Designing a small helical binder for translocator protein

A phenylalanine midway along the first helix of sea urchin translocator protein lies at the heart of this site, among mostly nonpolar neighbours. The binder facing it has 77 residues, forming two helices and a tail. Every structure and every effect on binding described here is predicted by computation, not measured.

Target sequence: MSDYMKIAGAIFLPNLGGFASSMAQGPEKMAWYDTLKKPWWTPPKKAFAPVWTSLYAAMGYSSYLVWKDGGGFEGDAMVPLATYGASLALNWAWTPVFFGLHKMGLSVTIILAYSGMTCVNMALFYPINRTASMLLLPLLGWLSLASSINIYTWLNNRETKKE

Starting binder: DVMIELEYKLRRKKELRKLLKELIELAKRFIKLLSSGEDEPNEEEEKEAMELMKKMIKLMKKMIKIKEEEYEYPFFI

Predicted starting complex, target first:
Amino acid sequence: MSDYMKIAGAIFLPNLGGFASSMAQGPEKMAWYDTLKKPWWTPPKKAFAPVWTSLYAAMGYSSYLVWKDGGGFEGDAMVPLATYGASLALNWAWTPVFFGLHKMGLSVTIILAYSGMTCVNMALFYPINRTASMLLLPLLGWLSLASSINIYTWLNNRETKKE
Amino acid sequence: DVMIELEYKLRRKKELRKLLKELIELAKRFIKLLSSGEDEPNEEEEKEAMELMKKMIKLMKKMIKIKEEEYEYPFFI
């Protein structure tokens, strides 16, 4: 298998999971979202797709670098990549929880856990490939913004979640 | 009338679930191929990997059409 195909696969797979997760969203869920009190610094809805496509590409390429420099799944990369995979599960769970179940408090727990696991991923990736670790910095930046929005929205809409 | 609309929504949900299961199975085959492949180029592996990716993209396009009006990539808030 060529490195080009492995890179393409590594980038494609996080996006595929994000796509599957997005099936929990739809026009009715978006109408519900529009009723929520949100902070003024919330990005436009149309910004989220290109941001996450870019972040998933960075994450995927980061995972490829760790796999390559860490000796594949049977080498030093196994634990870092398993942790990365677990973090992807948290990432993909957020949309069904927030939009599908309307459980804003649980979604805050998920995004904070994902943020913590991203820090763990950076620490585990760094000794294997420093660039792979640094590629996760934009994700941390975005997660800081997203967490602030999720927490604000949770705290300011608790009395309306019964609907 | 309400029952007709409900039945239509149920059929669409069933089809999306079926396609999602199919997508997951293709994804499992793709992951196995990537993780078991050798570092050297292999024409058979490259062709299989490309074919799987094309099939998954085709399924994704079909699922988008069934999802109806607006599809937006997942929000992270």
């Amino acid at each position: 298998m060529s490195d080009y195909m492995k890179i393409a696969g590594a980038i494609f797979l996080p996006n595929l999971g994000g796509f599957a997760s997005s099936m929990a969203q739809g026009p009715e869920k978006m109408a519900w979202y529009d009723t929520l009190k949100k902070p003024w610094w919330t990005p436009p809805k149309k910004a989220f797709a290109p941001v996450w496509t870019s972040l998933y590409a960075a994450m995927g390429y980061s995972s490829y670098l760790v796999w390559k420099d860490g000796g594949g799944f049977e080498g030093d990369a196994m634990v870092p990549l398993a942790t990365y995979g677990a973090s992807l599960a948290l990432n993909w769970a957020w949309t069904p929880v927030f939009f599908g179940l309307h459980k804003m408090g649980l979604s805050v727990t998920i995004i904070l856990a994902y943020s913590g696991m991203t820090c763990v991923n950076m620490a585990l990736f760094y000794p294997i490939n420093r660039t792979a670790s640094m590629l996760l910095l934009p994700l941390l930046g975005w997660l800081s913004l997203a967490s602030s929005i999720n927490i604000y929205t949770w705290l300011n809409n608790r009395e309306t979640k019964k609907e | 009338d309400v029952m007709i609309e409900l039945e239509y929504k149920l059929r669409r949900k069933k089809e999306l679930r079926k396609l999602l299961k199919e997508l997951i199975e293709l994804a499992k085959r793709f992951i196995k191929l990537l993780s078991s492949g050798e570092d050297e180029p292999n024409e058979e592996e490259e062709k299989e990997a490309m074919e799987l990716m094309k099939k998954m993209i085709k399924l994704m396009k079909k699922m988008i059409k069934i999802k109806e009006e607006e599809y937006e990539y997942p929000f992270f808030i």

Each step alters the running best, initially the starting binder. Residues belong to the binder unless identified as the target's.

Step 1. Is binding lost with tryptophan in place of Leu34, lysine in place of Met60 and glutamine in place of Ile77?

Prediction: No, it improves, and this becomes the running best. On the binder's first helix, Leu34 meets target Met1 and Gly9, whereas the broad tryptophan ring reaches target Met1, Lys6, Ala10, Trp67 and Phe73. On the second helix, Lys60 keeps target Phe19 but gives up target Phe12 and Leu16. In the tail, Gln77 leaves target Trp94. The ring plausibly outweighs these losses, though its effect is not isolated.

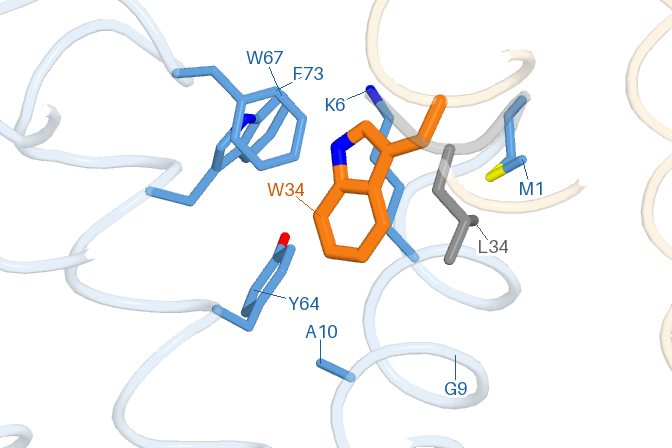
Tryptophan (orange) in place of Leu34 (gray), with target residues including Met1, Lys6, Trp67 and Phe73 in blue. Here and below, any dashes link polar atoms that lie close in one sampled model; the text follows the consensus of the predictions, so the two can differ.

Step 2. Which label fits leucine in place of Glu38 with methionine in place of Lys60: beneficial, detrimental or neutral?

Prediction: Beneficial, and both are carried forward. Glu38 has no lasting partner, while Leu38 rests against target Lys6 and Trp67. The restored Met60 regains target Phe12. Each substitution trades a charge for a nonpolar chain, which probably suits these aromatic neighbours.

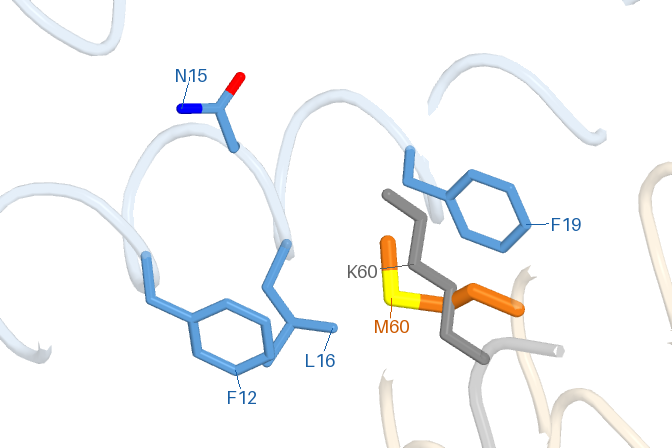
Methionine in place of Lys60, near target Phe12, Leu16 and Phe19.

Step 3. Could methionine in place of Lys67 and valine in place of Phe75 weaken the interaction?

Prediction: Unlikely; it should stay similar, so the running best stands. Lys67 hydrogen-bonds to the backbone of target Ser22 and Gln25, and Met67 instead leans on target Met23, perhaps an even trade. Neither residue at position 75 holds a steady contact.

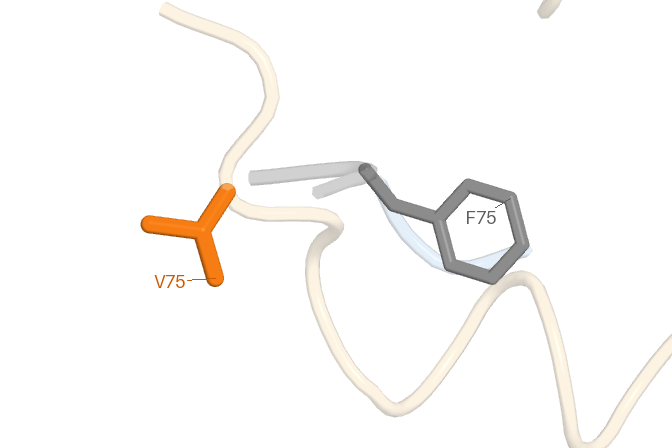
Valine in place of Phe75, binders overlaid, with no target residue close enough to draw.

Step 4. Is binding lost with arginine in place of Ala27 and phenylalanine in place of Leu38?

Prediction: No, it is preserved, but neither is kept. Arg27 settles against target Leu16, which alanine only grazes, and Phe38 adds target Phe73 to leucine's partners. Meanwhile Phe30 loses target Phe12. Longer reach brings no clear benefit here.

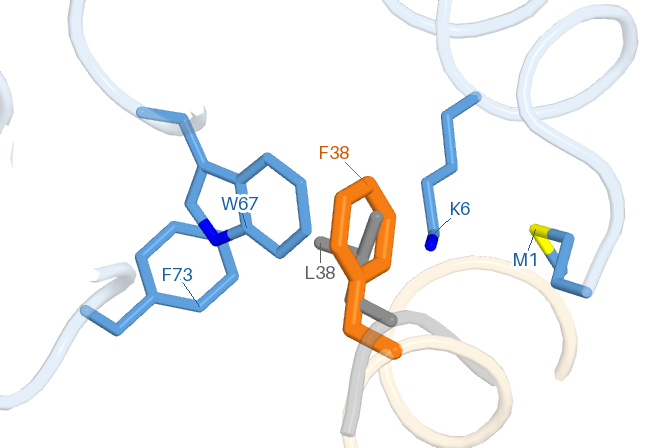
Phenylalanine in place of Leu38, near target Lys6, Trp67 and Phe73.

Step 5. Are histidine in place of Trp34, tyrosine in place of Leu38 and phenylalanine in place of Met63 together beneficial, detrimental or neutral?

Prediction: Strongly detrimental, and they are discarded. No reliable bound arrangement emerges. In the running best, Trp34 stretches from target Met1 to Leu13 and hydrogen-bonds to the backbone of target Met5, while Met63 lies against target Phe19 and Met23. The smaller, more polar histidine may cover too little, or the rigid rings at 38 and 63 may fit poorly.

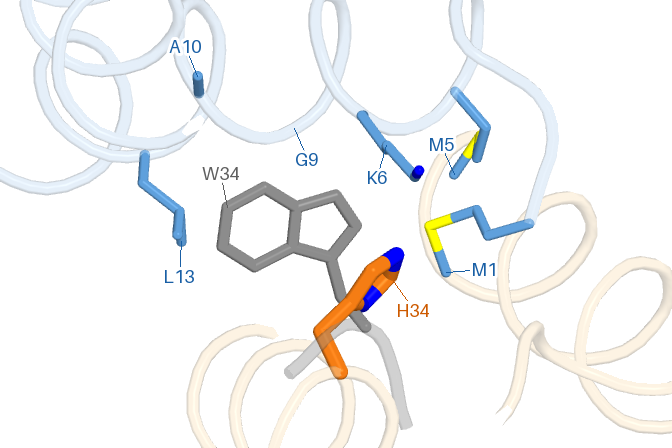
Histidine in place of Trp34, overlaid on the earlier pose near target Met1, Met5 and Leu13.

Step 6. Could methionine in place of Leu23 and proline in place of Met60 weaken the interaction?

Prediction: Yes, it likely weakens greatly, and both are dropped. The variant cannot be placed with confidence. Leu23 normally touches target Leu16 and Phe19, and Met60 bridges target Phe12 and Phe19. Proline lacks the backbone hydrogen-bond donor a helix needs, making it the likelier culprit.

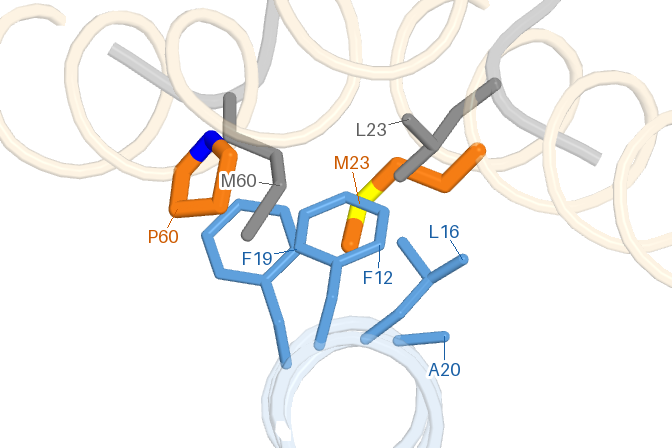
Methionine in place of Leu23 and proline in place of Met60, overlaid on the earlier pose near target Phe12, Leu16 and Phe19.

Step 7. Is binding lost with proline in place of Lys13, tyrosine in place of Met56 and leucine in place of Phe76?

Prediction: Yes, it declines sharply, and none is kept. The binder's position becomes uncertain. Beforehand, Lys13 only brushes target Glu28, Met56 meets target Phe12, and Phe76 has no stable partner. Proline may disrupt the first helix, or tyrosine may crowd target Phe12.

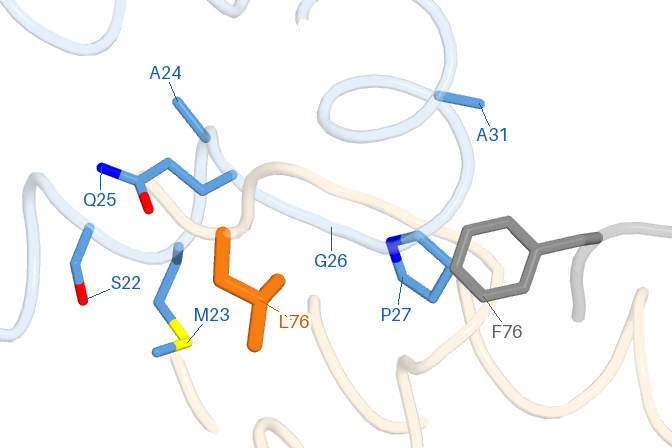
Leucine in place of Phe76, overlaid on the earlier pose near target Ser22, Met23 and Pro27.

Step 8. Which label fits methionine in place of Glu46 with proline in place of Phe76: beneficial, detrimental or neutral?

Prediction: Detrimental, so the running best stands. Glu46, early in the second helix, touches target Met1 and Met5 and hydrogen-bonds to both the side chain and backbone of target Ser2. Methionine retains only target Met5, and the binder shifts. Losing those bonds is a plausible cause, although Pro76, itself without steady contact, could alter the tail.

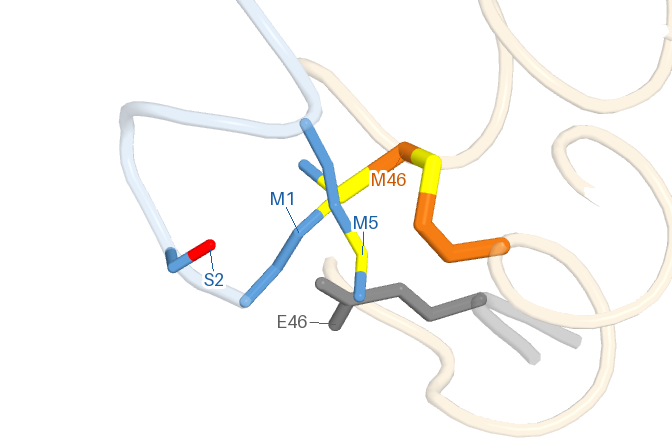
Methionine in place of Glu46, near target Met1, Ser2 and Met5.

Step 9. Could phenylalanine in place of Glu46, valine in place of Ile57 and leucine in place of Lys67 weaken the interaction?

Prediction: Yes, they likely do, and they are set aside. Phe46 lies against target Met5 and Lys6 but cannot hydrogen-bond to target Ser2. Val57 still meets target Phe12, and Leu67 exchanges lysine's hydrogen bonds for contact with target Met23 and Pro27. Like the previous step, this suggests that nonpolar bulk is a poor substitute for Glu46.

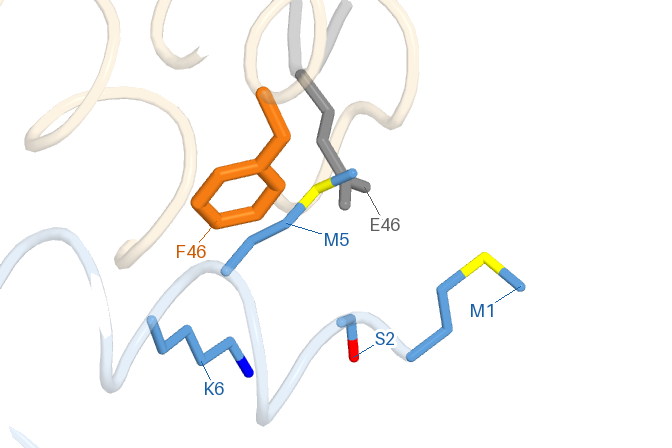
Phenylalanine in place of Glu46, near target Ser2, Met5 and Lys6.

Step 10. Is binding lost with threonine in place of Ile31, phenylalanine in place of Ser35 and alanine in place of Lys67?

Prediction: No, it strengthens, and all three enter the running best. Phe35 reaches target Phe73, where serine has no steady contact. Thr31 withdraws to the edge of target Leu13, and Ala67 gives up lysine's hydrogen bonds, just grazing target Met23. Elsewhere, Ala27 gains target Leu16, and the tail now rests Phe75 on target Met23 and Phe76 on target Phe19. The aromatic pairing and the settled tail may both help.

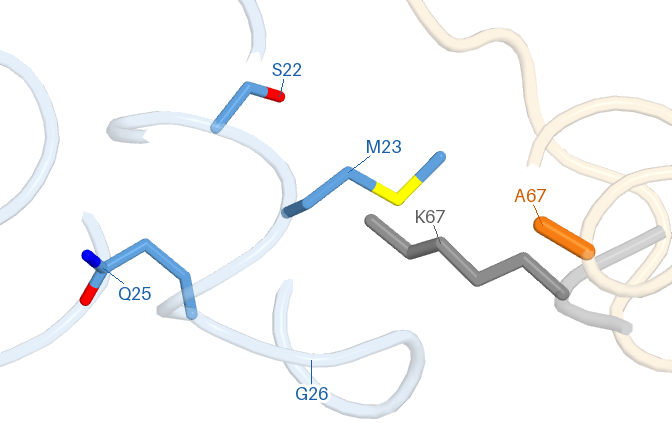
Alanine in place of Lys67, near target Ser22, Met23 and Gln25.

Step 11. Are serine in place of Thr31, arginine in place of Leu38 and histidine in place of Phe75 together beneficial, detrimental or neutral?

Prediction: Highly detrimental, and none is retained. No dependable complex is found. Thr31 has little contact to lose, but Leu38 sits among target Lys6, Trp67 and Phe73, where arginine would bring like charges together. Histidine may also suit target Met23 less well than phenylalanine does.

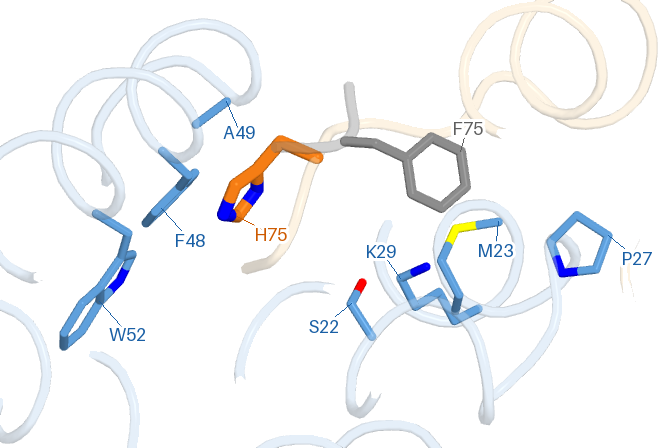
Histidine in place of Phe75, with target Met23, Pro27 and Trp52.

Step 12. Could leucine in place of Glu45, methionine in place of Glu72 and tyrosine in place of Phe75 weaken the interaction?

Prediction: Yes, probably by a lot, so they are dropped. The binder sits differently, and position 75 loses target Met23. Positions 45 and 72 have no steady contacts before or after, so the contacts leave the size of the decline unexplained.

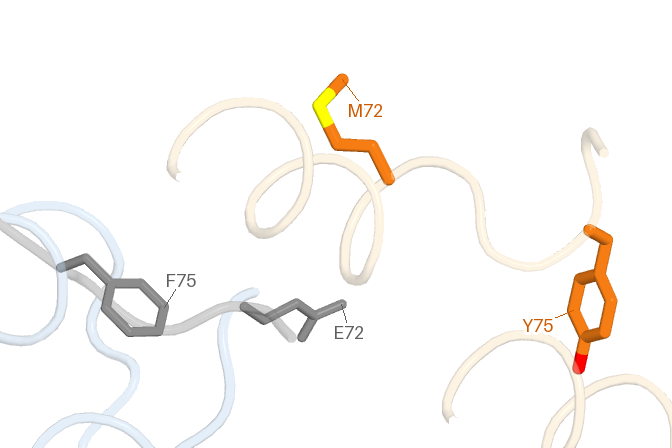
Tyrosine in place of Phe75 and methionine in place of Glu72, binders overlaid, with no target residue in drawing range.

Step 13. Is binding lost with methionine in place of Leu20 and tyrosine in place of Phe75?

Prediction: No, it stays about level, and the running best is unchanged. Met20 keeps leucine's partners, target Ala20, Met23 and Ala24. Tyr75 leaves target Met23 and Phe76 leaves target Phe19, so these tail contacts appear dispensable in this combination.

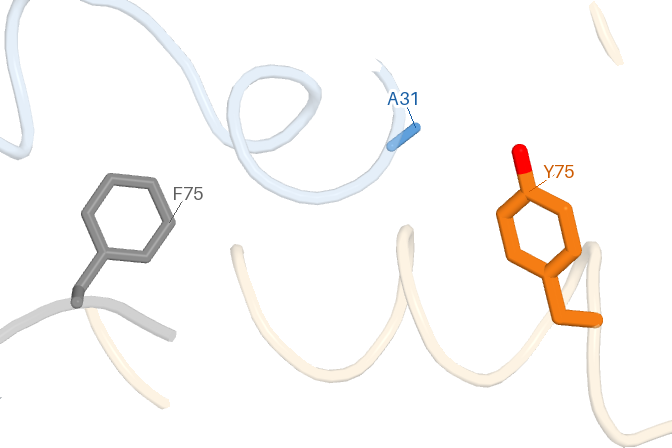
Tyrosine in place of Phe75, binders overlaid, near target Ala31.

Step 14. Which label fits methionine in place of Glu72 with tyrosine in place of both Phe75 and Phe76: beneficial, detrimental or neutral?

Prediction: Detrimental by a wide margin, and nothing is kept. The binder takes another position, and the tail rings lose target Gly18, Phe19 and Met23. Tyrosine adds a hydroxyl that is costly to bury without a partner, which may disfavor this nonpolar patch.

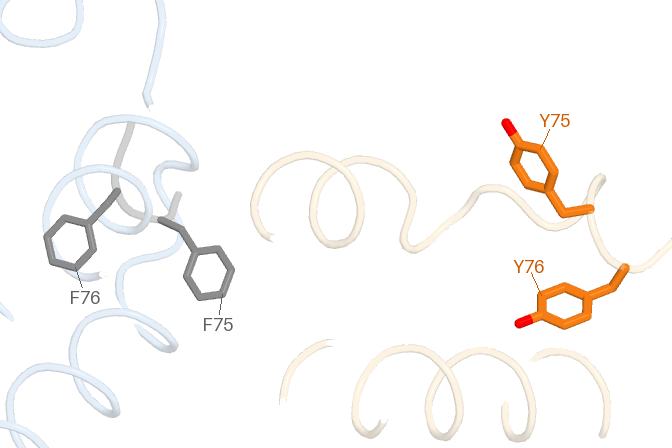
Tyrosines in place of Phe75 and Phe76, binders overlaid, with no target residue close enough to draw.

Step 15. Could methionine in place of Leu20 and tyrosine in place of Phe76 weaken the interaction?

Prediction: Yes, they likely weaken it, and both are discarded. The binder shifts, Met20 meets target Ala93 instead of leucine's partners, and Tyr76 loses target Gly18 and Phe19. Because Met20 is tolerated in step 13, suspicion falls on Tyr76.

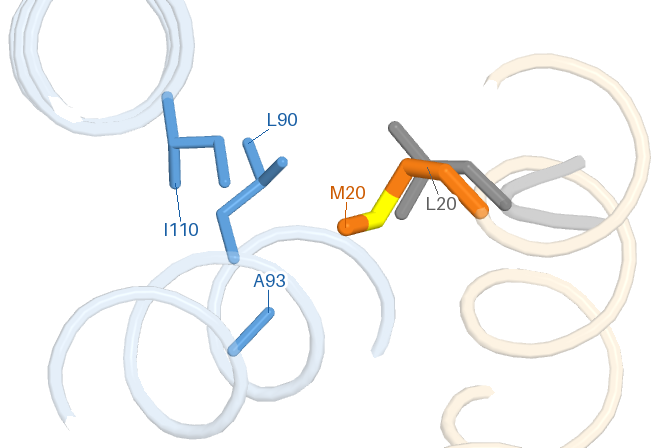
Methionine in place of Leu20, binders overlaid, near target Leu90, Ala93 and Ile110.

Step 16. Is binding lost with glutamate in place of both Asp39 and Gln77?

Prediction: Yes, it falls steeply, and the running best stands. Asp39 only skims target Phe73, as Gln77 does target Ala49. The variant binds in a different arrangement, with Glu39 against target Trp67 and Glu77 lacking a steady partner. Such light original contacts do not explain so large a loss.

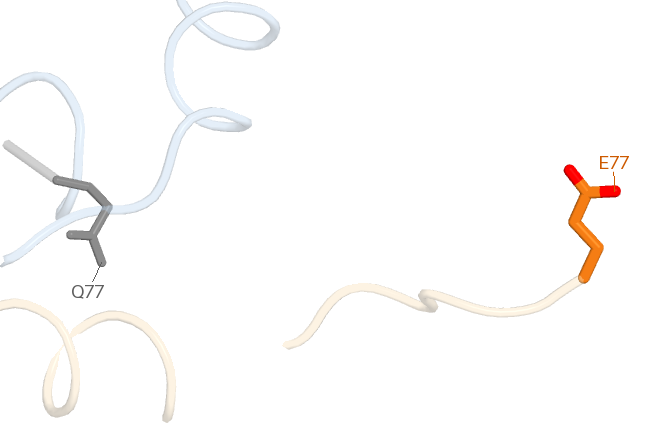
Glutamate in place of Gln77, binders overlaid, with no target residue in drawing range.

Step 17. Is tyrosine in place of both Phe75 and Phe76, with nothing else changed, beneficial, detrimental or neutral?

Prediction: Strongly detrimental, and the pair is dropped. The binder again repositions, and neither tyrosine keeps the contacts with target Gly18, Phe19 or Met23. The two hydroxyls thus suffice for a large predicted loss without the Met72 of step 14.

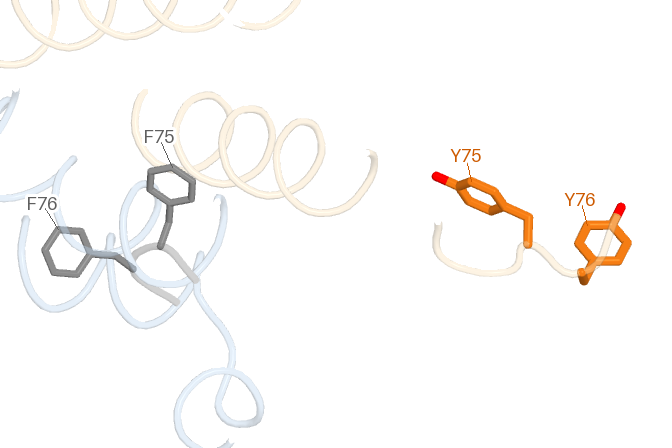
Tyrosines in place of Phe75 and Phe76, binders overlaid, with no target residue near enough to show.

The overall best is the design from step 10, predicted to bind far better than the start. It carries Thr31, Trp34, Phe35, Leu38, Ala67 and Gln77.

Final binder: DVMIELEYKLRRKKELRKLLKELIELAKRFTKLWFSGLDEPNEEEEKEAMELMKKMIKLMKKMIKIAEEEYEYPFFQ

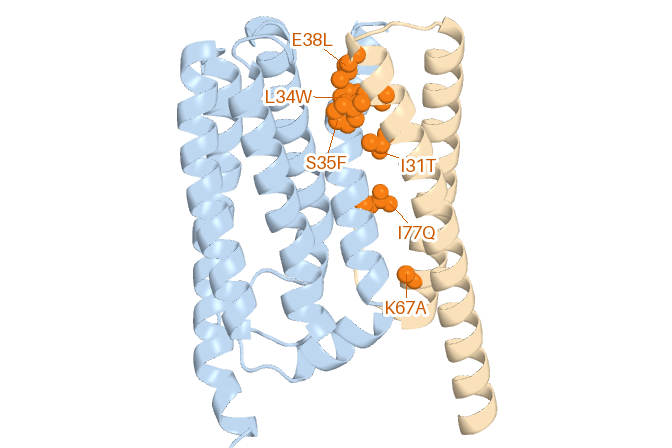
The whole final complex, with the target pale blue, the binder pale orange and side chains that differ from the start as orange spheres.

What does this target want from a binder? The predictions favor a long nonpolar face along the target's first helix. Phe30, Met53, Met56, Ile57 and Met60 surround target Phe12, while Leu23, Met60, Met63 and Ile64 cover target Phe19. Near the target's amino terminus, they favor a broad tryptophan at 34, an aromatic ring at 35, leucine or phenylalanine at 38, and glutamate at 46 to hydrogen-bond with target Ser2. At the other end, position 67 can be small, and the tail fares best with phenylalanine at 76.

The predictions disfavor proline within the helices, nonpolar replacements for Glu46, a charge at 38 and paired tyrosines at 75 and 76. Most of these preferences are inferred from substitutions made together, so they are firmer for the combinations than for any single residue.